# A minibinder against a Francisellaceae acetyltransferase

The starting design was a helical minibinder of 90 residues, set against an acetyltransferase family protein from Francisellaceae. Every structure and outcome described here was computed, and none was measured.

Target sequence: MNLQTLSLSEIYYEDTLNLIRESNYDFSWSDKQIFETFKKKNNIAFGLFNNEELIGISFYLLALDEAELLYITLRKDFRNKGLAYYFLEDNIRSLTKKDIKSIFLEVDLTNLFAIKLYEKLHFKNISMRKNYYKYPNGKTSDALIYQLRIED

Starting binder: RDSLRRLIASVPPDSERGALLREFGEELLAIDPARGRLQFRRVLNVAPDLSVAALKDLMERVREAFERDGGPSLEEFFEIRREVQEEEAR

Predicted starting complex, target first:
Amino acid sequence: MNLQTLSLSEIYYEDTLNLIRESNYDFSWSDKQIFETFKKKNNIAFGLFNNEELIGISFYLLALDEAELLYITLRKDFRNKGLAYYFLEDNIRSLTKKDIKSIFLEVDLTNLFAIKLYEKLHFKNISMRKNYYKYPNGKTSDALIYQLRIED
Amino acid sequence: RDSLRRLIASVPPDSERGALLREFGEELLAIDPARGRLQFRRVLNVAPDLSVAALKDLMERVREAFERDGGPSLEEFFEIRREVQEEEAR
Repeated sequence: MNLQTLSLSEIYYEDTLNLIRESNYDFSWSDKQIFETFKKKNNIAFGLFNNEELIGISFYLLALDEAELLYITLRKDFRNKGLAYYFLEDNIRSLTKKDIKSIFLEVDLTNLFAIKLYEKLHFKNISMRKNYYKYPNGKTSDALIYQLRIED
Repeated sequence: RDSLRRLIASVPPDSERGALLREFGEELLAIDPARGRLQFRRVLNVAPDLSVAALKDLMERVREAFERDGGPSLEEFFEIRREVQEEEAR
């Protein structure tokens, strides 16, 4: 594998849509919302490439010196190989160069894989929200809020 | 905690938009600084894309959810943003 992480421009919009559609159906953003993420100055999209092929994406929103991870996915055939750790580590390095001081995320407490991944990257649980996610079937689940503080 | 105060302080107060944002940030700070920081950061991010009227509508909806159950989830927040933009475009 020849892996590279790049900031994505809107030329990767169709590749991004294809990757999201192949990943799972739980992502609720419309095609228009995804496109607007690429266009906004205060958002960043990263792509993980294997050679020239897009195999992973992540979206962040920025305000002042803080970032929030909105979404991350890898193509199914590249999962469970440690690539999410590598990709997020590259994301963190890139955000550090942009003078970001903290990265935030929220995660369903039942997503044990993602929680372990974030903790391995030194994210800390700073809050929990009861009944935060509300699903169409009327069920709810709790969220964990994580923060990574980027050292000076 | 100082984090929400820093976000509020970063907003120049010298426009109608800036004054509204600072007032909103102070309201969240008074209720719950940790949860307020989350919502305020999202509002700061989308504010430049909205008219003042749409921004006021967004803030009202976020505040109502914040008082009710601690604020919208990420998904709910962006649904609210879409709704305020669509309603204005009509």

Binder helix 3 lay across the target's strands, where its R37, R41 and R42 formed salt bridges with a patch made of target E66, E68 and E106. Helix 1 rested against the loop holding target L64 and D65. The binder loop before helix 5 ran past target R129 and Y132, and helix 5 reached target L70 and W29.

Each mutant was compared with the running best, initially this design. All replacements were in the binder, and target residues are labelled as such.

## The acidic strands and their surroundings

R37K, in helix 3, was predicted to be damaging. The arginine had paired with target E66 and leaned on target F104. Lysine keeps the charge on a shorter side chain, but the mutant could not be placed reliably, so the cause remained unclear.

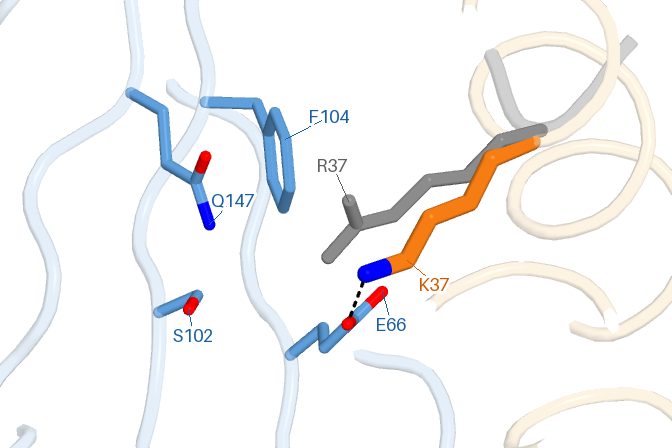
R37K near target E66 and F104, with the old side chain in gray, the new one in orange and target residues in blue. Throughout, dashed lines are the polar contacts of just the one model drawn; the discussion ignores those that don't recur across predictions.

R6Y/L74F/E76Q gave a poorer predicted binder. In helix 1, R6 had formed salt bridges with target D65 and E66, which tyrosine cannot do. In helix 5, L74 had sat against target L70, while E76 only grazed target K134. With three changes and no dependable model of the complex, no single replacement could be blamed.

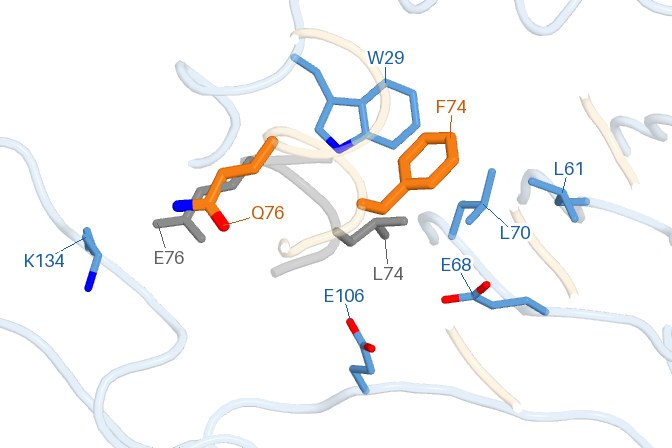
L74F/E76Q with target L70, E106 and K134.

L38K left predicted binding about unchanged and was not kept. This helix 3 leucine had made only glancing contacts. The lysine formed a salt bridge with target E106 and a hydrogen bond with target Y132, but also approached the positive target R129. Attraction and repulsion may have cancelled.

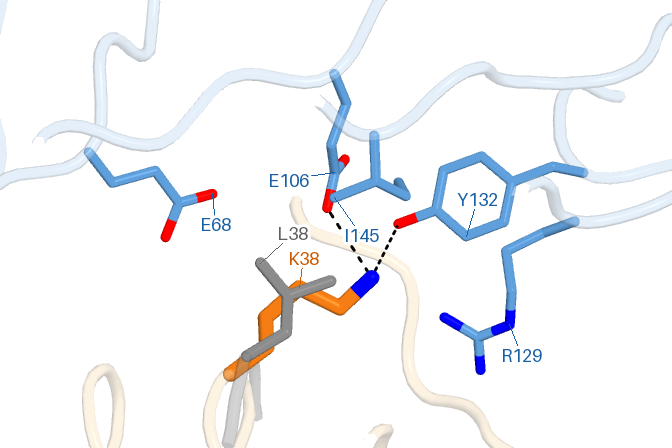
L38K among target E106, R129 and Y132.

R42A was strongly disfavored by the calculation. From helix 3, the arginine had bridged target E68 and E106 while lying against target L61. Alanine offers neither the charge nor the reach, and the mutant found no convincing position on the target.

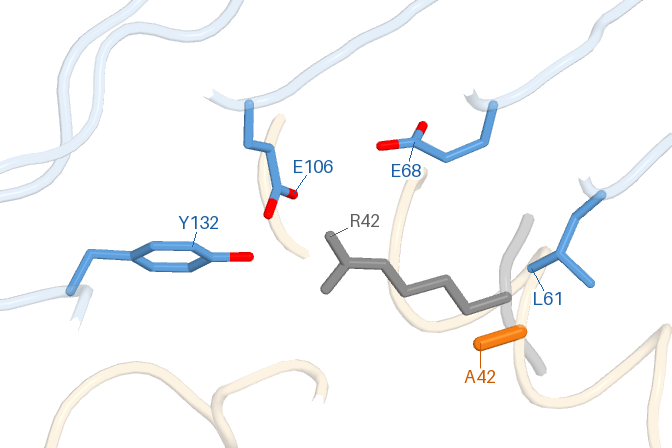
R42A with target L61, E68 and E106.

With R42E, predicted binding was greatly reduced, and the placement was again uncertain. Glutamate would bring a negative charge to target E68 and E106. Since neutral alanine had also fared badly, losing the arginine's contacts was probably enough to explain both results.

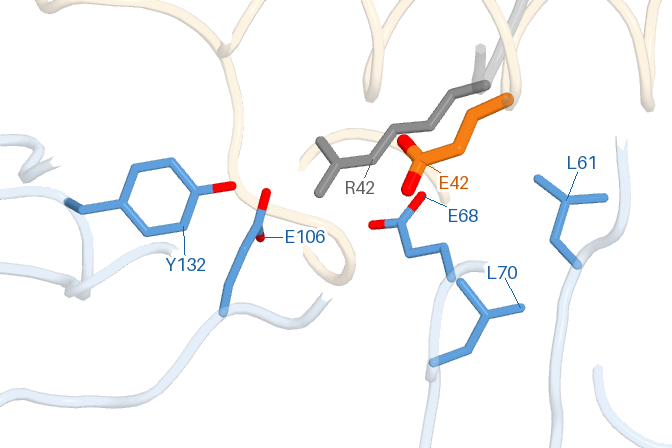
R42E beside target E68 and E106.

## Around target R129 and the start of binder helix 5

R35G was predicted to be advantageous and became the running best. This helix 3 arginine had hydrogen-bonded to the backbone of target M128, but it also pressed against target R129, a like charge. With glycine there, binder D32 formed a salt bridge with target R129, binder L38 settled against target I145, and binder S3 hydrogen-bonded to target E66. Relieving the repulsion plausibly outweighed the lost bonds, which included one from binder G70 to target R129.

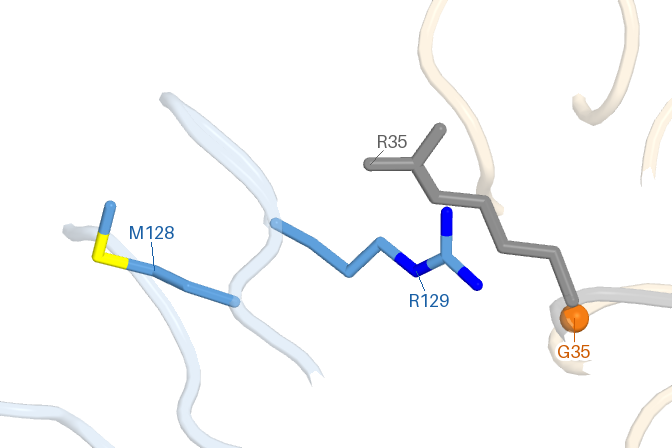
R35G next to target M128 and R129.

The L7I/G70I mutant was less likely to bind, by the model. Isoleucine at position 7 kept the contact with target L64. At loop position 70, it lay against target R129 and Y132, which glycine had only brushed, while binder R41 shifted from target L61 toward target E66. A branched side chain might strain the loop, but neither replacement was tested alone.

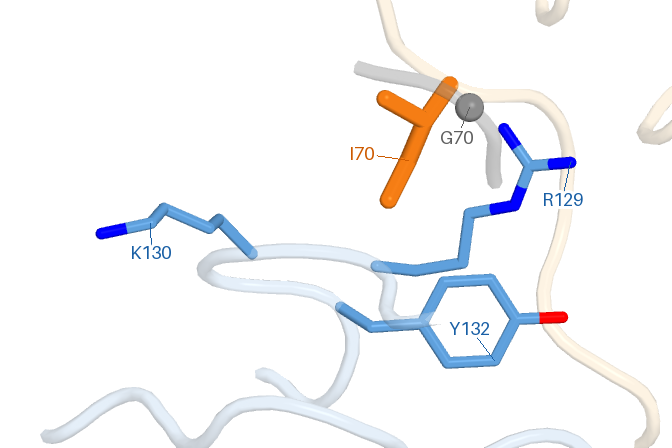
G70I with target R129 and Y132.

E75A was predicted to be tolerated, and the running best stayed as it was. The helix 5 glutamate had touched target S28, and alanine touched the neighboring target F27 instead. With no salt bridge to lose, the charge apparently mattered little.

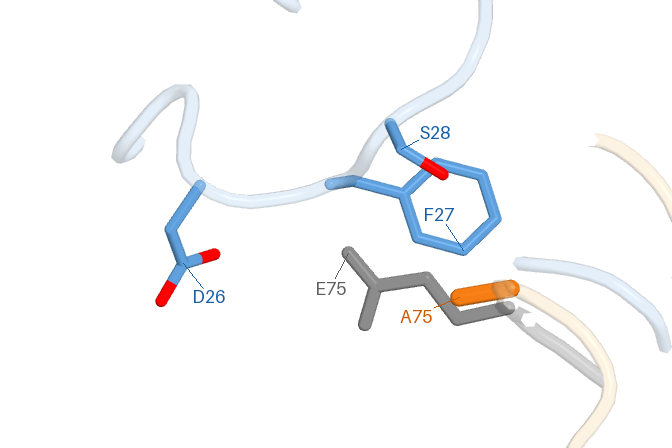
E75A beside target F27 and S28.

D69N/G70A/E76Q made little difference to predicted binding and was set aside. At loop position 69, a salt bridge with target K134 gave way to hydrogen bonds with target R129 and the backbone of target K130, possibly an even exchange. Binder A70 and Q76 only skimmed the target.

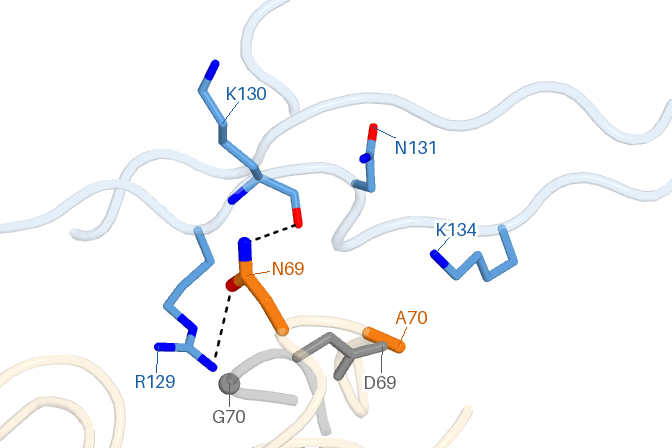
D69N/G70A near target R129, K130 and K134.

The calculation disfavored L74P. The leucine had rested on target L70 and made a backbone hydrogen bond to target E106. Proline still touched both, but it has no amide hydrogen to donate, and the bond disappeared. That loss may explain the result, although contacts also shifted elsewhere: binder R37, for example, lost its salt bridge with target E66.

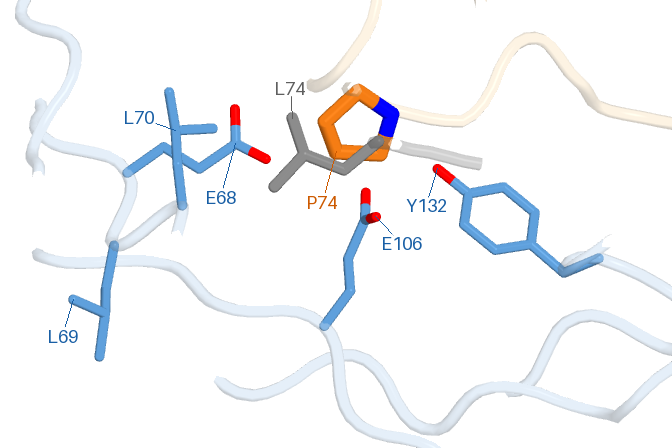
L74P with target L70 and E106.

## The binder's N terminus and the length of helices 3 and 5

R1M improved predicted binding and was carried forward. Neither residue kept up any contact with the target, so the interface offers no explanation.

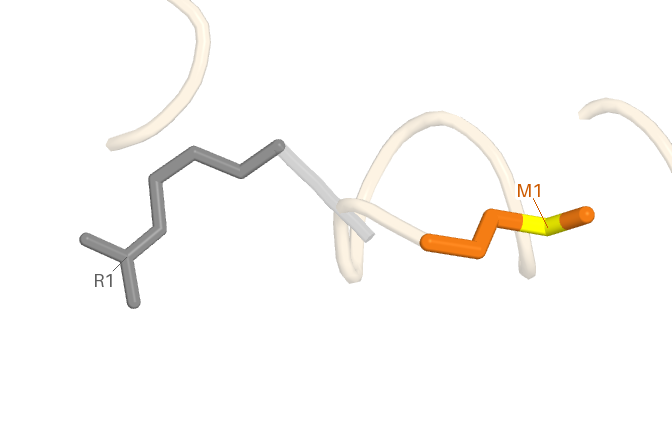
R1M, with the old binder laid onto the new pose and no target residue close enough to draw.

A34I/L38I/R81Y produced a better predicted binder, which became the running best. In helix 3, I34 lightly touched target I126 and S127 as well as target R129, which alanine had already grazed, and I38 preserved the nonpolar contact with target I145. In helix 5, Y81 just reached target Q33 and E36, where arginine had made no lasting contact. Broader coverage may have helped, but the credit cannot be divided.

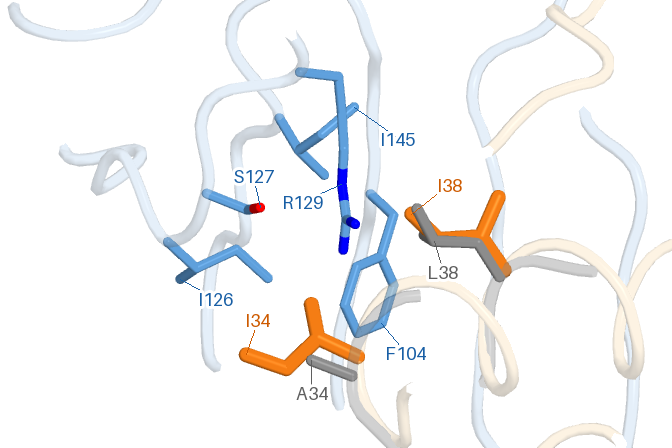
A34I/L38I with target I126, S127, R129 and I145.

Q39T, in helix 3, reduced predicted binding. Glutamine had brushed target Y132, and the shorter threonine lost touch with it. Binder E75 also left target S28, and binder F78 left target L70, while binder I34 moved against target S127. The small local loss explains little, though a shift of helix 5 may have contributed.

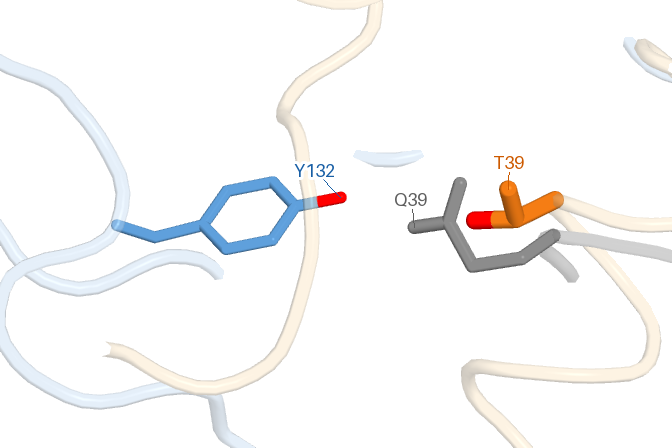
Q39T near target Y132.

R37A/F78M was favored by the calculation and was adopted. Alanine gave up the contacts with target E66 and F104. In helix 5, the flexible methionine kept the contact with target W29 and the backbone hydrogen bond to target Q33, and lay against that glutamine instead of target L70. Elsewhere, binder S3 regained its hydrogen bond to target E66, and binder R41 lost a salt bridge with target E68.

Neither replacement was isolated. Still, R37 was dispensable in this setting, so the earlier R37K result cannot simply be read as a need for arginine.

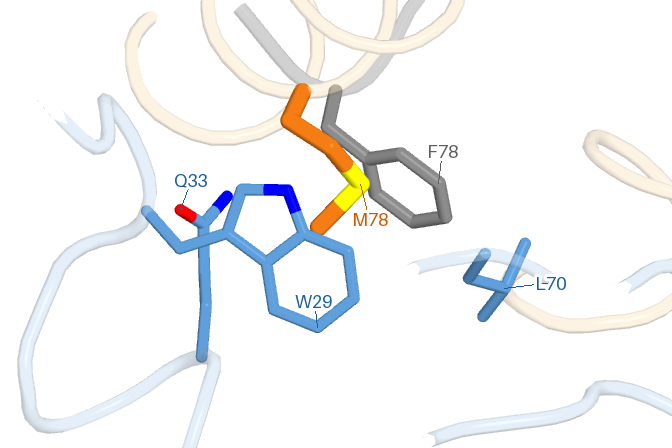
F78M with target W29, Q33 and L70.

## The rim of the interface

Q39T/E75A was predicted to be tolerated but was not retained. Threonine again lost the light contact with target Y132, and alanine loosened the one with target S28. Q39T had been unfavorable alone in an earlier background, so either E75A or the intervening replacements may have softened its effect.

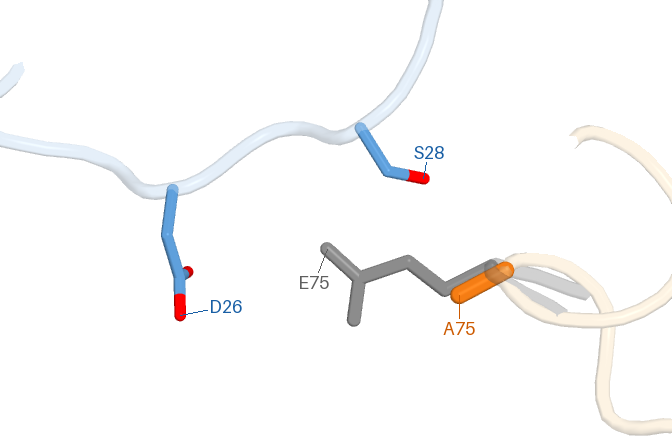
E75A near target D26 and S28.

Predicted binding was essentially unchanged by I80L, and the running best stood. This helix 5 position stayed clear of the target with either of these similar nonpolar side chains.

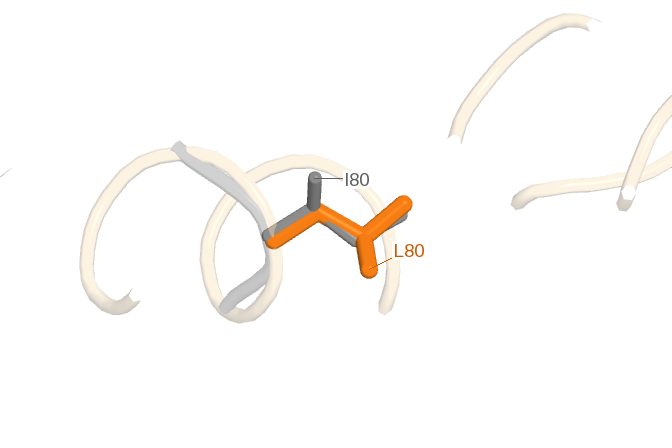
I80L, with no target residue close enough to draw.

R6H was a poorer predicted binder. Histidine, shorter and mostly uncharged, lost the salt bridges with target D65 and E66 and made no stable contact in their place. Far away, binder Y81 also lost its hold on target Q33 and E36. The result suggests that this acidic edge suits a long, positive side chain, consistent with the earlier mutant containing R6Y.

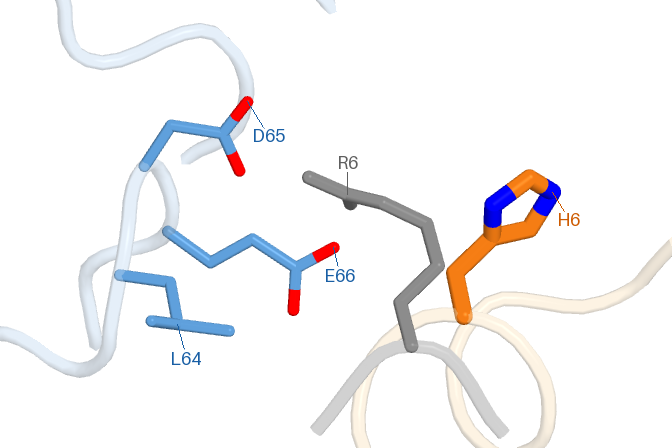
R6H beside target L64, D65 and E66.

## What this target wants from a binder

The best design overall carried R1M/A34I/R35G/R37A/L38I/F78M/R81Y. It was a far better predicted binder than the start, and its interface was modelled with confidence.

Final binder: MDSLRRLIASVPPDSERGALLREFGEELLAIDPIGGAIQFRRVLNVAPDLSVAALKDLMERVREAFERDGGPSLEEFMEIYREVQEEEAR

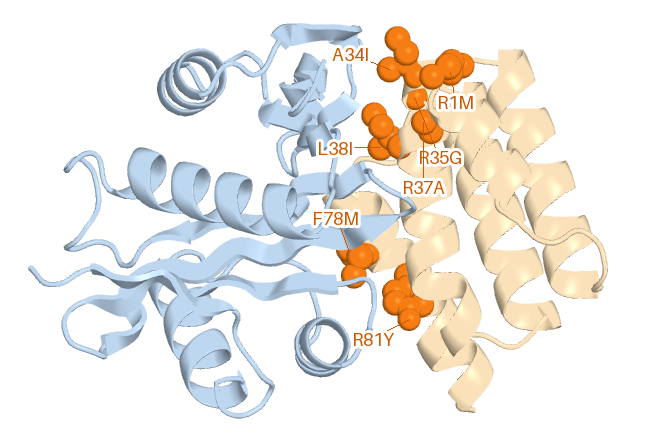
The final complex, with the target in pale blue, the binder in pale orange and side chains that differ from the start as orange spheres.

Above all, the predictions favor long, positive side chains facing the target's acidic residues: binder R42 for target E68 and E106, and binder R6 for target D65 and E66. Binder R41 also paired with target E66, though it was never varied.

Around these, the favored design placed nonpolar side chains, with binder L7 against target A63 and L64, I38 against target I145, L74 against target L70, and M78 against target W29. Position 74 appears to need a backbone amide free to bond with target E106. At the rim, binder Y81 added a hydrogen bond to target E36.

Beside target R129, the predictions favor glycine over arginine at binder position 35, with the acidic binder D32 as a partner. They argue against removing R42 or R6, putting proline at 74 or lysine at 37, and, less firmly, threonine at 39 or the L7I/G70I pair. Binder positions 75 and 80 accepted the replacements tried with little predicted effect.